The target is a PD-(D/E)XK nuclease superfamily protein from Bacteroidales.

Target sequence: MWRRKPRLSYIGKFVRELRSGDVDAFLTRLKAFFADFPYELKAKTECHYQVVFYLVFKLMGQFCDAKVRGAKGRADAVVKTKDYIYVFEFKLDGSVKDALRQIDEKGYLLPYEADGRELVKIGVSFSKEDRNLGCWEIV

Starting minibinder: NYGEYLRSLRRNMKRALTILEAYAMTPDGFDKARRKIREEVKMEVVREAALDIVDVFEREARQ

Predicted starting complex, target first:
Amino acid sequence: MWRRKPRLSYIGKFVRELRSGDVDAFLTRLKAFFADFPYELKAKTECHYQVVFYLVFKLMGQFCDAKVRGAKGRADAVVKTKDYIYVFEFKLDGSVKDALRQIDEKGYLLPYEADGRELVKIGVSFSKEDRNLGCWEIV
Amino acid sequence: NYGEYLRSLRRNMKRALTILEAYAMTPDGFDKARRKIREEVKMEVVREAALDIVDVFEREARQ
């Protein structure tokens, strides 16, 4: 498959962190990425951040297998690396526990039970008030 | 209708993504990326998000 090497510090580091299994580092850096946005809080909407999530995960898709889907109030992403298959569920002002339950209920990992790679579930909350990631839980 | 909104959103996101992939992955493309985003991405929410991404990438590249 025809993937380019990562060239930018943020995207390149995102991909490296996920390839190595360091989801905490990836989410910490993603939180820093959101904090680095030029300030204009009153103009930023929920849809703006969903578009940013979509574009970032799609940009990562130049360097690894990433699929992202969005819906009102949530987004999910499946990222496949050599050693890991990650499923992220992002919820706006929702609980991390509900996000993890939803991953199980949707059966996102069922096709990969015999795959051999390590299966990792990540529930992430997004705080509307802070306009950034809140907390997360990796399972 | 809502279906037309979602199709427009998806179209504009693909256009923004194409520009970001072509020009915003290296520092020498940031200005061109901004020009093409402003010219070709019609939907404000998508255009603004893409421009913000370029700004963050540029700020990091200066470090």

Every structure and outcome here reflects a prediction model's view of the interface, and none was measured in a lab.

Q: With the starting design as the template, what do A50→W and D52→L in binder helix 3 do?

A: Computed binding drops sharply. A50 only grazes target L55, while D52 lies against target F37, forms a salt bridge with K44 and hydrogen-bonds to H48. Leucine can make neither polar link, and tryptophan may not fit. The model cannot place this mutant reliably, and either mutation could be responsible.

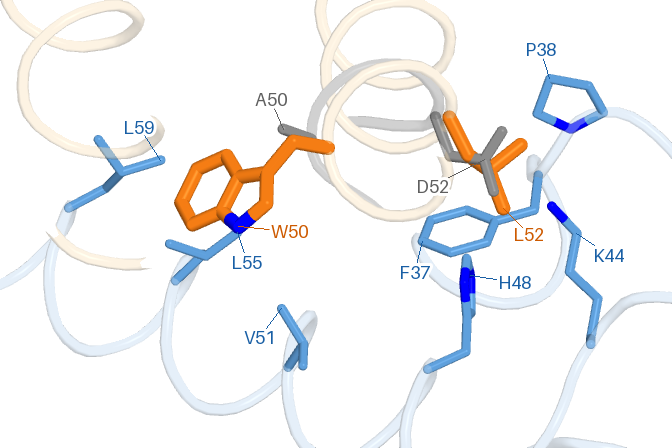
A50→W and D52→L near target F37, K44, H48 and L55, with old side chains gray, new ones orange and target residues blue. Only one of the repeated predictions is pictured each time, with dashes for its possible hydrogen bonds; only those that persist from model to model count as bonds in the text.

Q: How does L20→F in binder helix 1 fare?

A: The mutant is far less likely to bind, by the model. L20 rests on target L59, whereas the phenylalanine version finds no dependable pose. Both residues are hydrophobic, so the ring's size or shape is the probable obstacle.

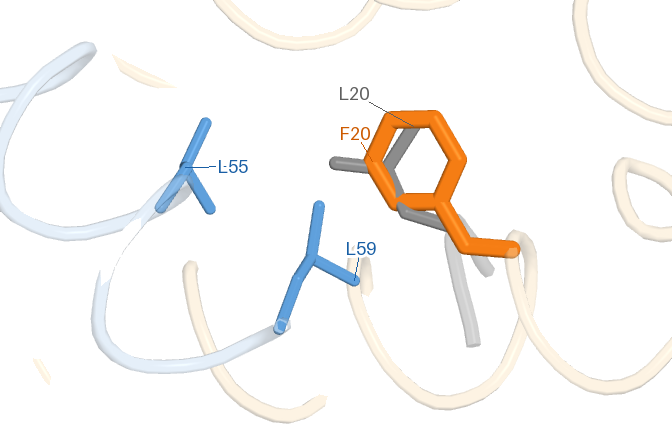
L20→F beside target L55 and L59.

Q: What about M13→Y, also in helix 1?

A: The modelled interface deteriorates badly. M13 nestles against target V51 and Y54, but with tyrosine the binder's position becomes uncertain. A rigid ring may not fit where flexible methionine does.

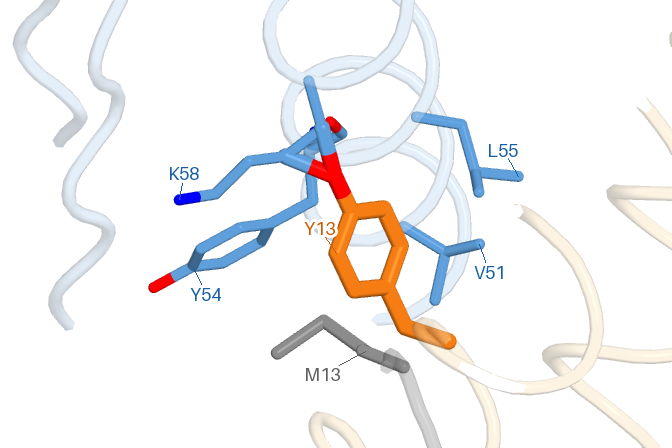
M13→Y with target V51, Y54, L55 and K58.

Q: What follows from E21→G in helix 1?

A: Computed binding goes up, and this mutant becomes the template. E21 leans on target Q62, while glycine only brushes Q62 and L59. The contacts do not explain the gain, though shedding a charged side chain may let the helix settle better.

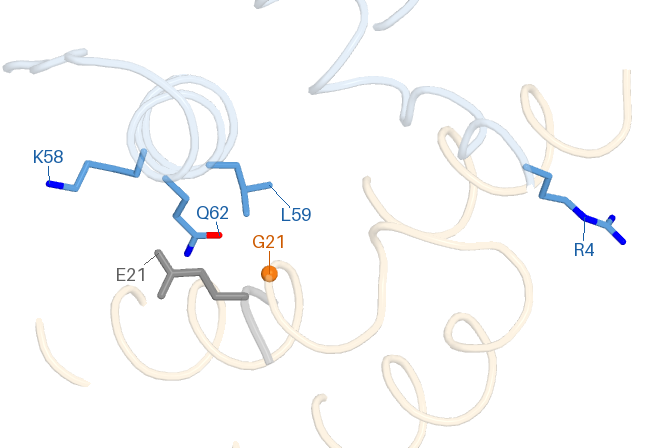
E21→G near target K58, L59 and Q62.

Q: How do P27→E in binder helix 2 and F57→D in helix 3 affect binding?

A: They are predicted to diminish it greatly, leaving no reliable pose. P27 has no lasting target contact, but F57 sits among target Y10, I11, F33 and L59. A charge in that hydrophobic cluster is the likelier cause, though the mutations are not separated.

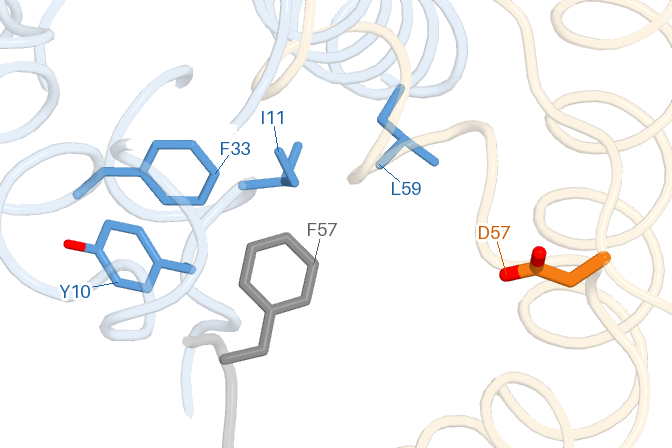
F57→D among target Y10, I11, F33 and L59.

Q: What happens with V56→W and R59→K in helix 3?

A: The model rates binding as much less likely and settles on no arrangement. V56 fits against target F33, D36 and F37, and R59 hydrogen-bonds to the backbone of target D36. Tryptophan may crowd the site, or lysine may fail to reproduce that bond.

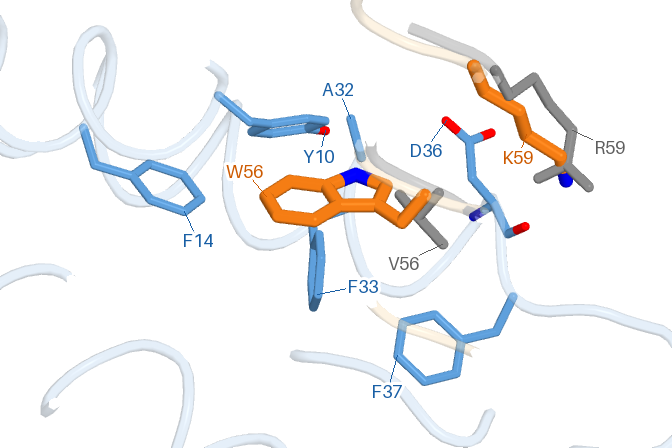
V56→W and R59→K near target F33, D36 and F37.

Q: What does D52→R in helix 3 do by itself?

A: Computed binding goes down. Arginine keeps the contacts with target F37 and P38 but loses the salt bridge to K44 and the hydrogen bond to H48. A positive charge probably suits the neighborhood of that lysine poorly.

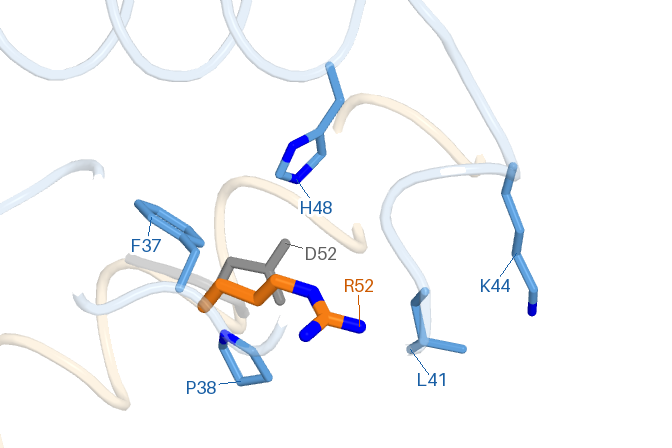
D52→R with target F37, P38, K44 and H48.

Q: How does the binder respond to A16→R in helix 1 with E48→L in helix 3?

A: Its modelled interface deteriorates severely, with no convincing pose. A16 and E48 only skim target L55 and H48, respectively, so lost contacts explain little. A long, charged arginine may be unwelcome beside that leucine.

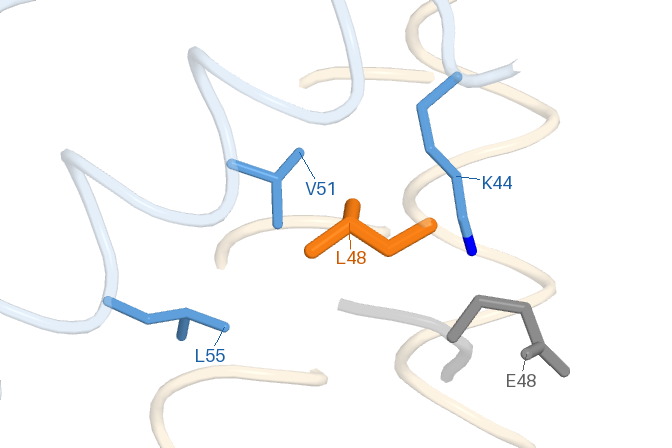
E48→L near target K44, V51 and L55.

Q: What comes of M25→Q, in the loop after helix 1, with F57→L in helix 3?

A: Predicted binding falls steeply. M25 covers target I11, L59 and F63, while polar glutamine holds no steady contact. Leucine at 57 just reaches target Y10 and I11 and loses F33 and L59. Both mutations thin the packing on one hydrophobic patch, so both may contribute.

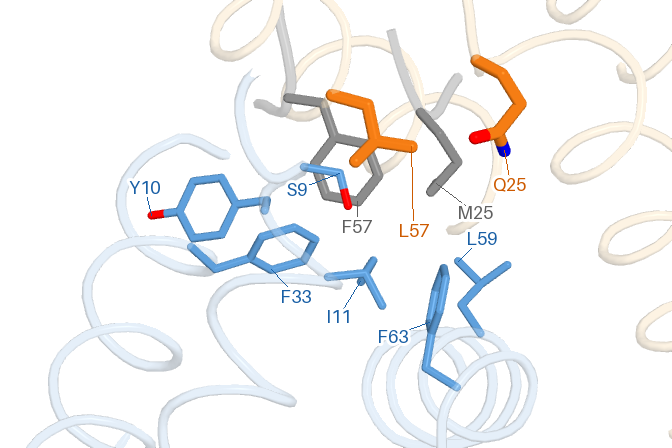
M25→Q and F57→L with target Y10, I11, F33, L59 and F63.

Q: What is the effect of P27→N in helix 2 with A49→H in helix 3?

A: By the model, this mutant is far less likely to bind, and its placement is unclear. P27 makes no regular target contact, whereas A49 sits against target V51. Histidine may be too large there, although replacing proline could also disturb the fold.

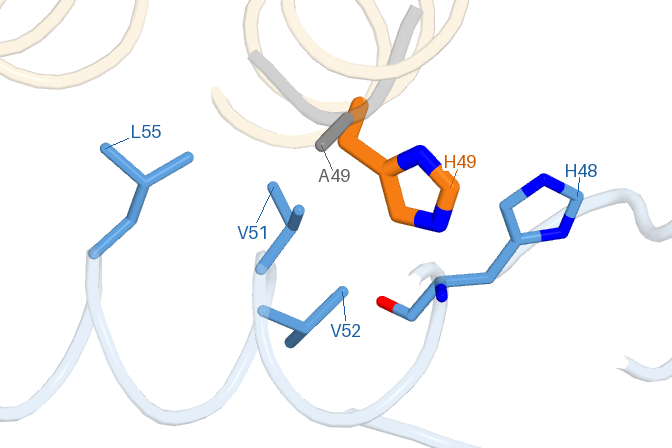
A49→H near target H48, V51, V52 and L55.

Q: And L17→D in helix 1 with A50→W in helix 3?

A: The pair is predicted to diminish binding drastically, and no clear pose emerges. L17 lies across target K58 and L59, hydrophobic packing that aspartate cannot supply. Tryptophan may also crowd target L55, which A50 only grazes, so the cause stays ambiguous.

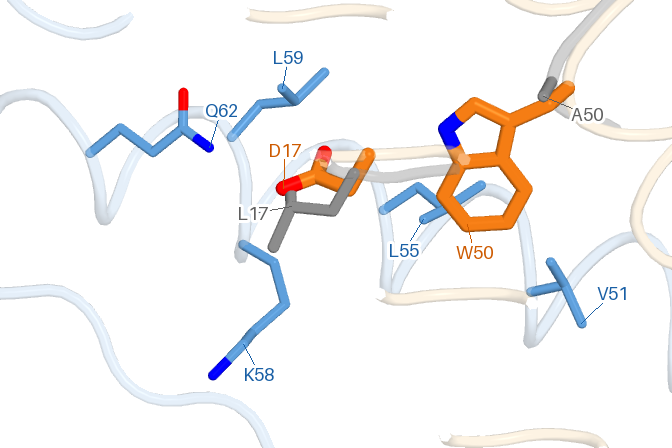
L17→D and A50→W near target L55, K58 and L59.

Q: How do E48→W and F57→W in helix 3 turn out?

A: Computed binding plunges, and the model cannot dock the mutant with confidence. E48 has only a glancing contact with target H48, while F57 fills the space among target Y10, I11, F33 and L59. Tryptophan keeps position 57 aromatic, but could be too bulky at either site.

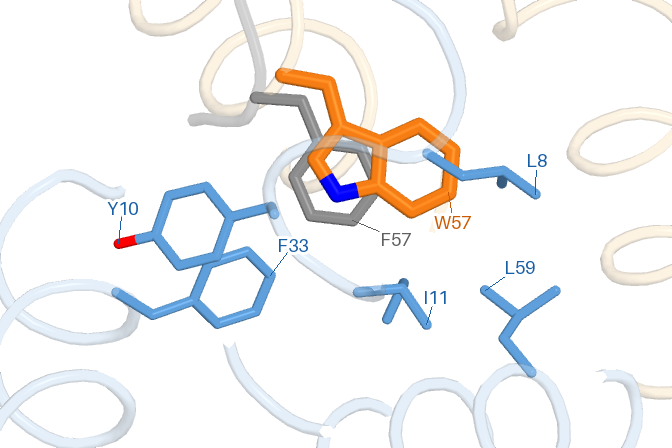
F57→W among target Y10, I11, F33 and L59.

Q: What does the loop mutation M25→I do alone?

A: The modelled interface deteriorates. Methionine reaches target I11, L59 and F63, whereas isoleucine merely brushes target S9. Hydrophobicity alone seems insufficient, and the position probably needs methionine's length and flexibility.

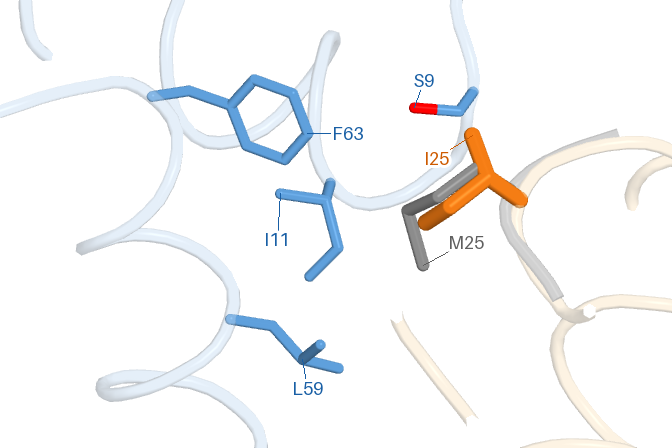
M25→I with target S9, I11, L59 and F63.

Q: What results from L9→V in helix 1 with E60→A in helix 3?

A: The mutant is more likely to bind, by the model, and becomes the template. Valine gives up L9's faint contact with target V51. Alanine stays against target Y10 but loses E60's salt bridge to target K13. Elsewhere, binder M13 now packs against target L55, and L17 gains a backbone hydrogen bond to target Q62. Helix 1 may be seated better, though this mutant cannot show which mutation helps.

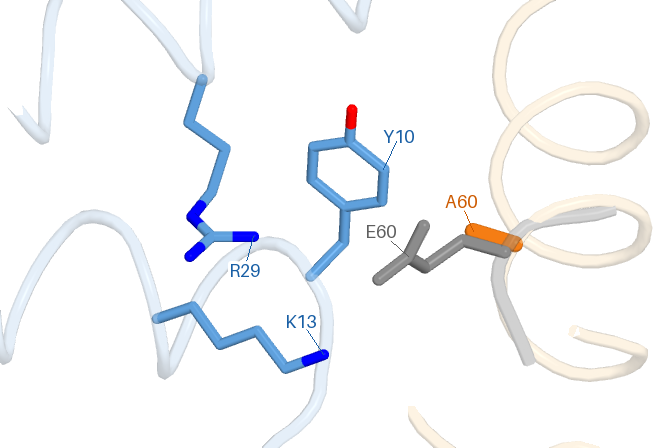
E60→A near target Y10, K13 and R29.

Q: How do V56→I and F57→L in helix 3 compare with the template?

A: Computed binding is far lower, with no trustworthy pose. V56 meets target F33, D36 and F37, and F57 meets target Y10, I11, F33 and L59. Both mutations preserve hydrophobicity, which suggests that shape matters at one or both positions.

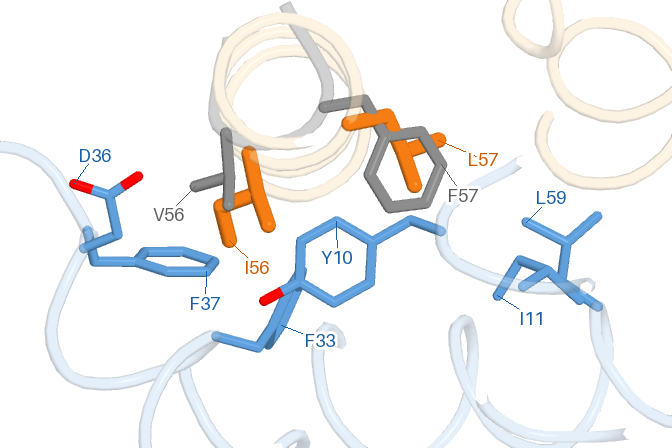
V56→I and F57→L with target Y10, I11, F33, D36, F37 and L59.

Q: What do M13→G and T18→R in helix 1 do?

A: They are predicted to boost binding, and both join the template. Glycine trades M13's packing on target Y54 and L55 for a light touch on L55. Arginine, like T18, only skims target Q62. These contacts neither explain the gain nor single out a mutation, but methionine appears dispensable at 13.

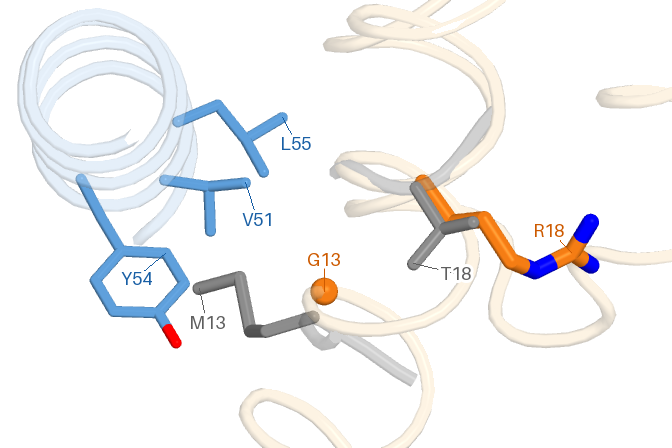
M13→G and T18→R, with target V51, Y54 and L55.

Q: What happens on reverting position 9 in helix 1 with V9→L?

A: Computed binding goes down. V9 has no steady target contact, and leucine restores a faint one with target V51. That touch does not explain the loss, but the result suggests valine contributed to the earlier gain from L9→V with E60→A.

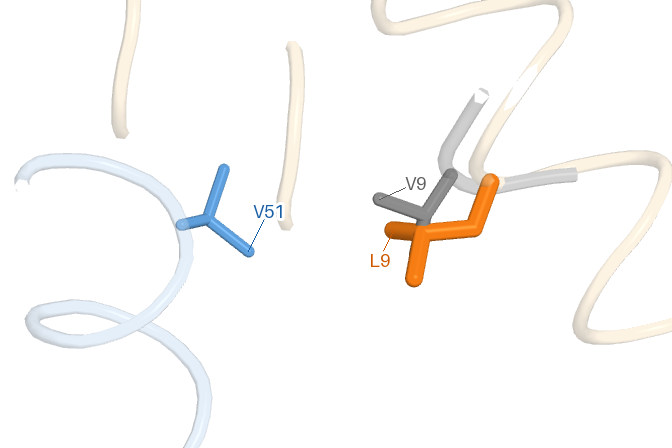
V9→L beside target V51.

Q: What do I53→V and V56→E in helix 3 bring?

A: The modelled interface deteriorates greatly, and the pose becomes uncertain. Valine shortens I53, which rests on target L55. Glutamate replaces V56 beside target F33, F37 and the negatively charged D36, a plausible mismatch. Either mutation could account for the loss.

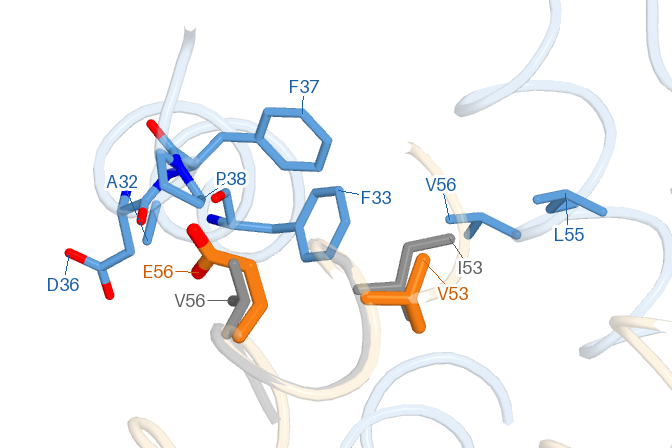
I53→V and V56→E near target F33, D36, F37 and L55.

The best design overall carries L9→V, M13→G, T18→R, E21→G and E60→A. It has a confidently modelled interface and is far more likely to bind than the starting design, by the model.

Final sequence: NYGEYLRSVRRNGKRALRILGAYAMTPDGFDKARRKIREEVKMEVVREAALDIVDVFERAARQ

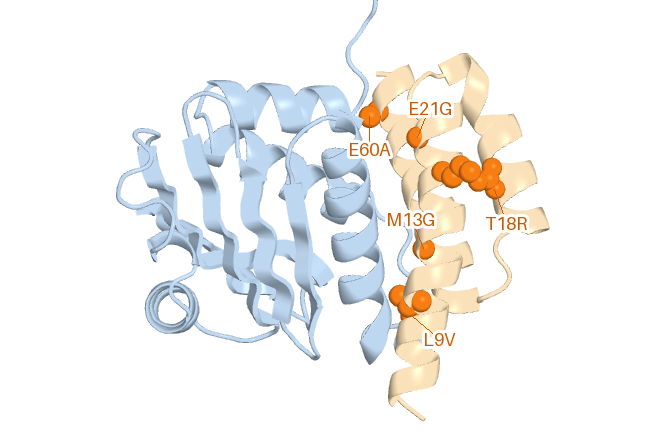
The final complex, with the target pale blue, the binder pale orange and side chains that differ from the start as orange spheres.

Against this target, the predictions favor closely fitted hydrophobic side chains. Binder L17, L20 and I53 cover target L55 and L59, while M25 and F57 share the patch formed by target Y10, I11, F33, L59 and F63. Binder V56 meets target F33 and F37, and V45 and A49 lie along target C47, H48, V51 and V52. Single mutations support leucine at 20 and methionine at 25, while the evidence for 17, 49, 53, 56 and 57 comes only from pairs.

Among polar contacts, the predictions favor keeping acidic binder residues near target K44, whose salt bridge comes from D52 at the start and E48 in the final design. Binder R59 retains its hydrogen bond to the backbone of target D36. Small residues do well at binder positions 9 and 21, and at 13 and 60 alongside other mutations. They argue against bulky rings at 13 and 20, arginine at 52 and, less certainly, charges or altered shapes within the hydrophobic contacts.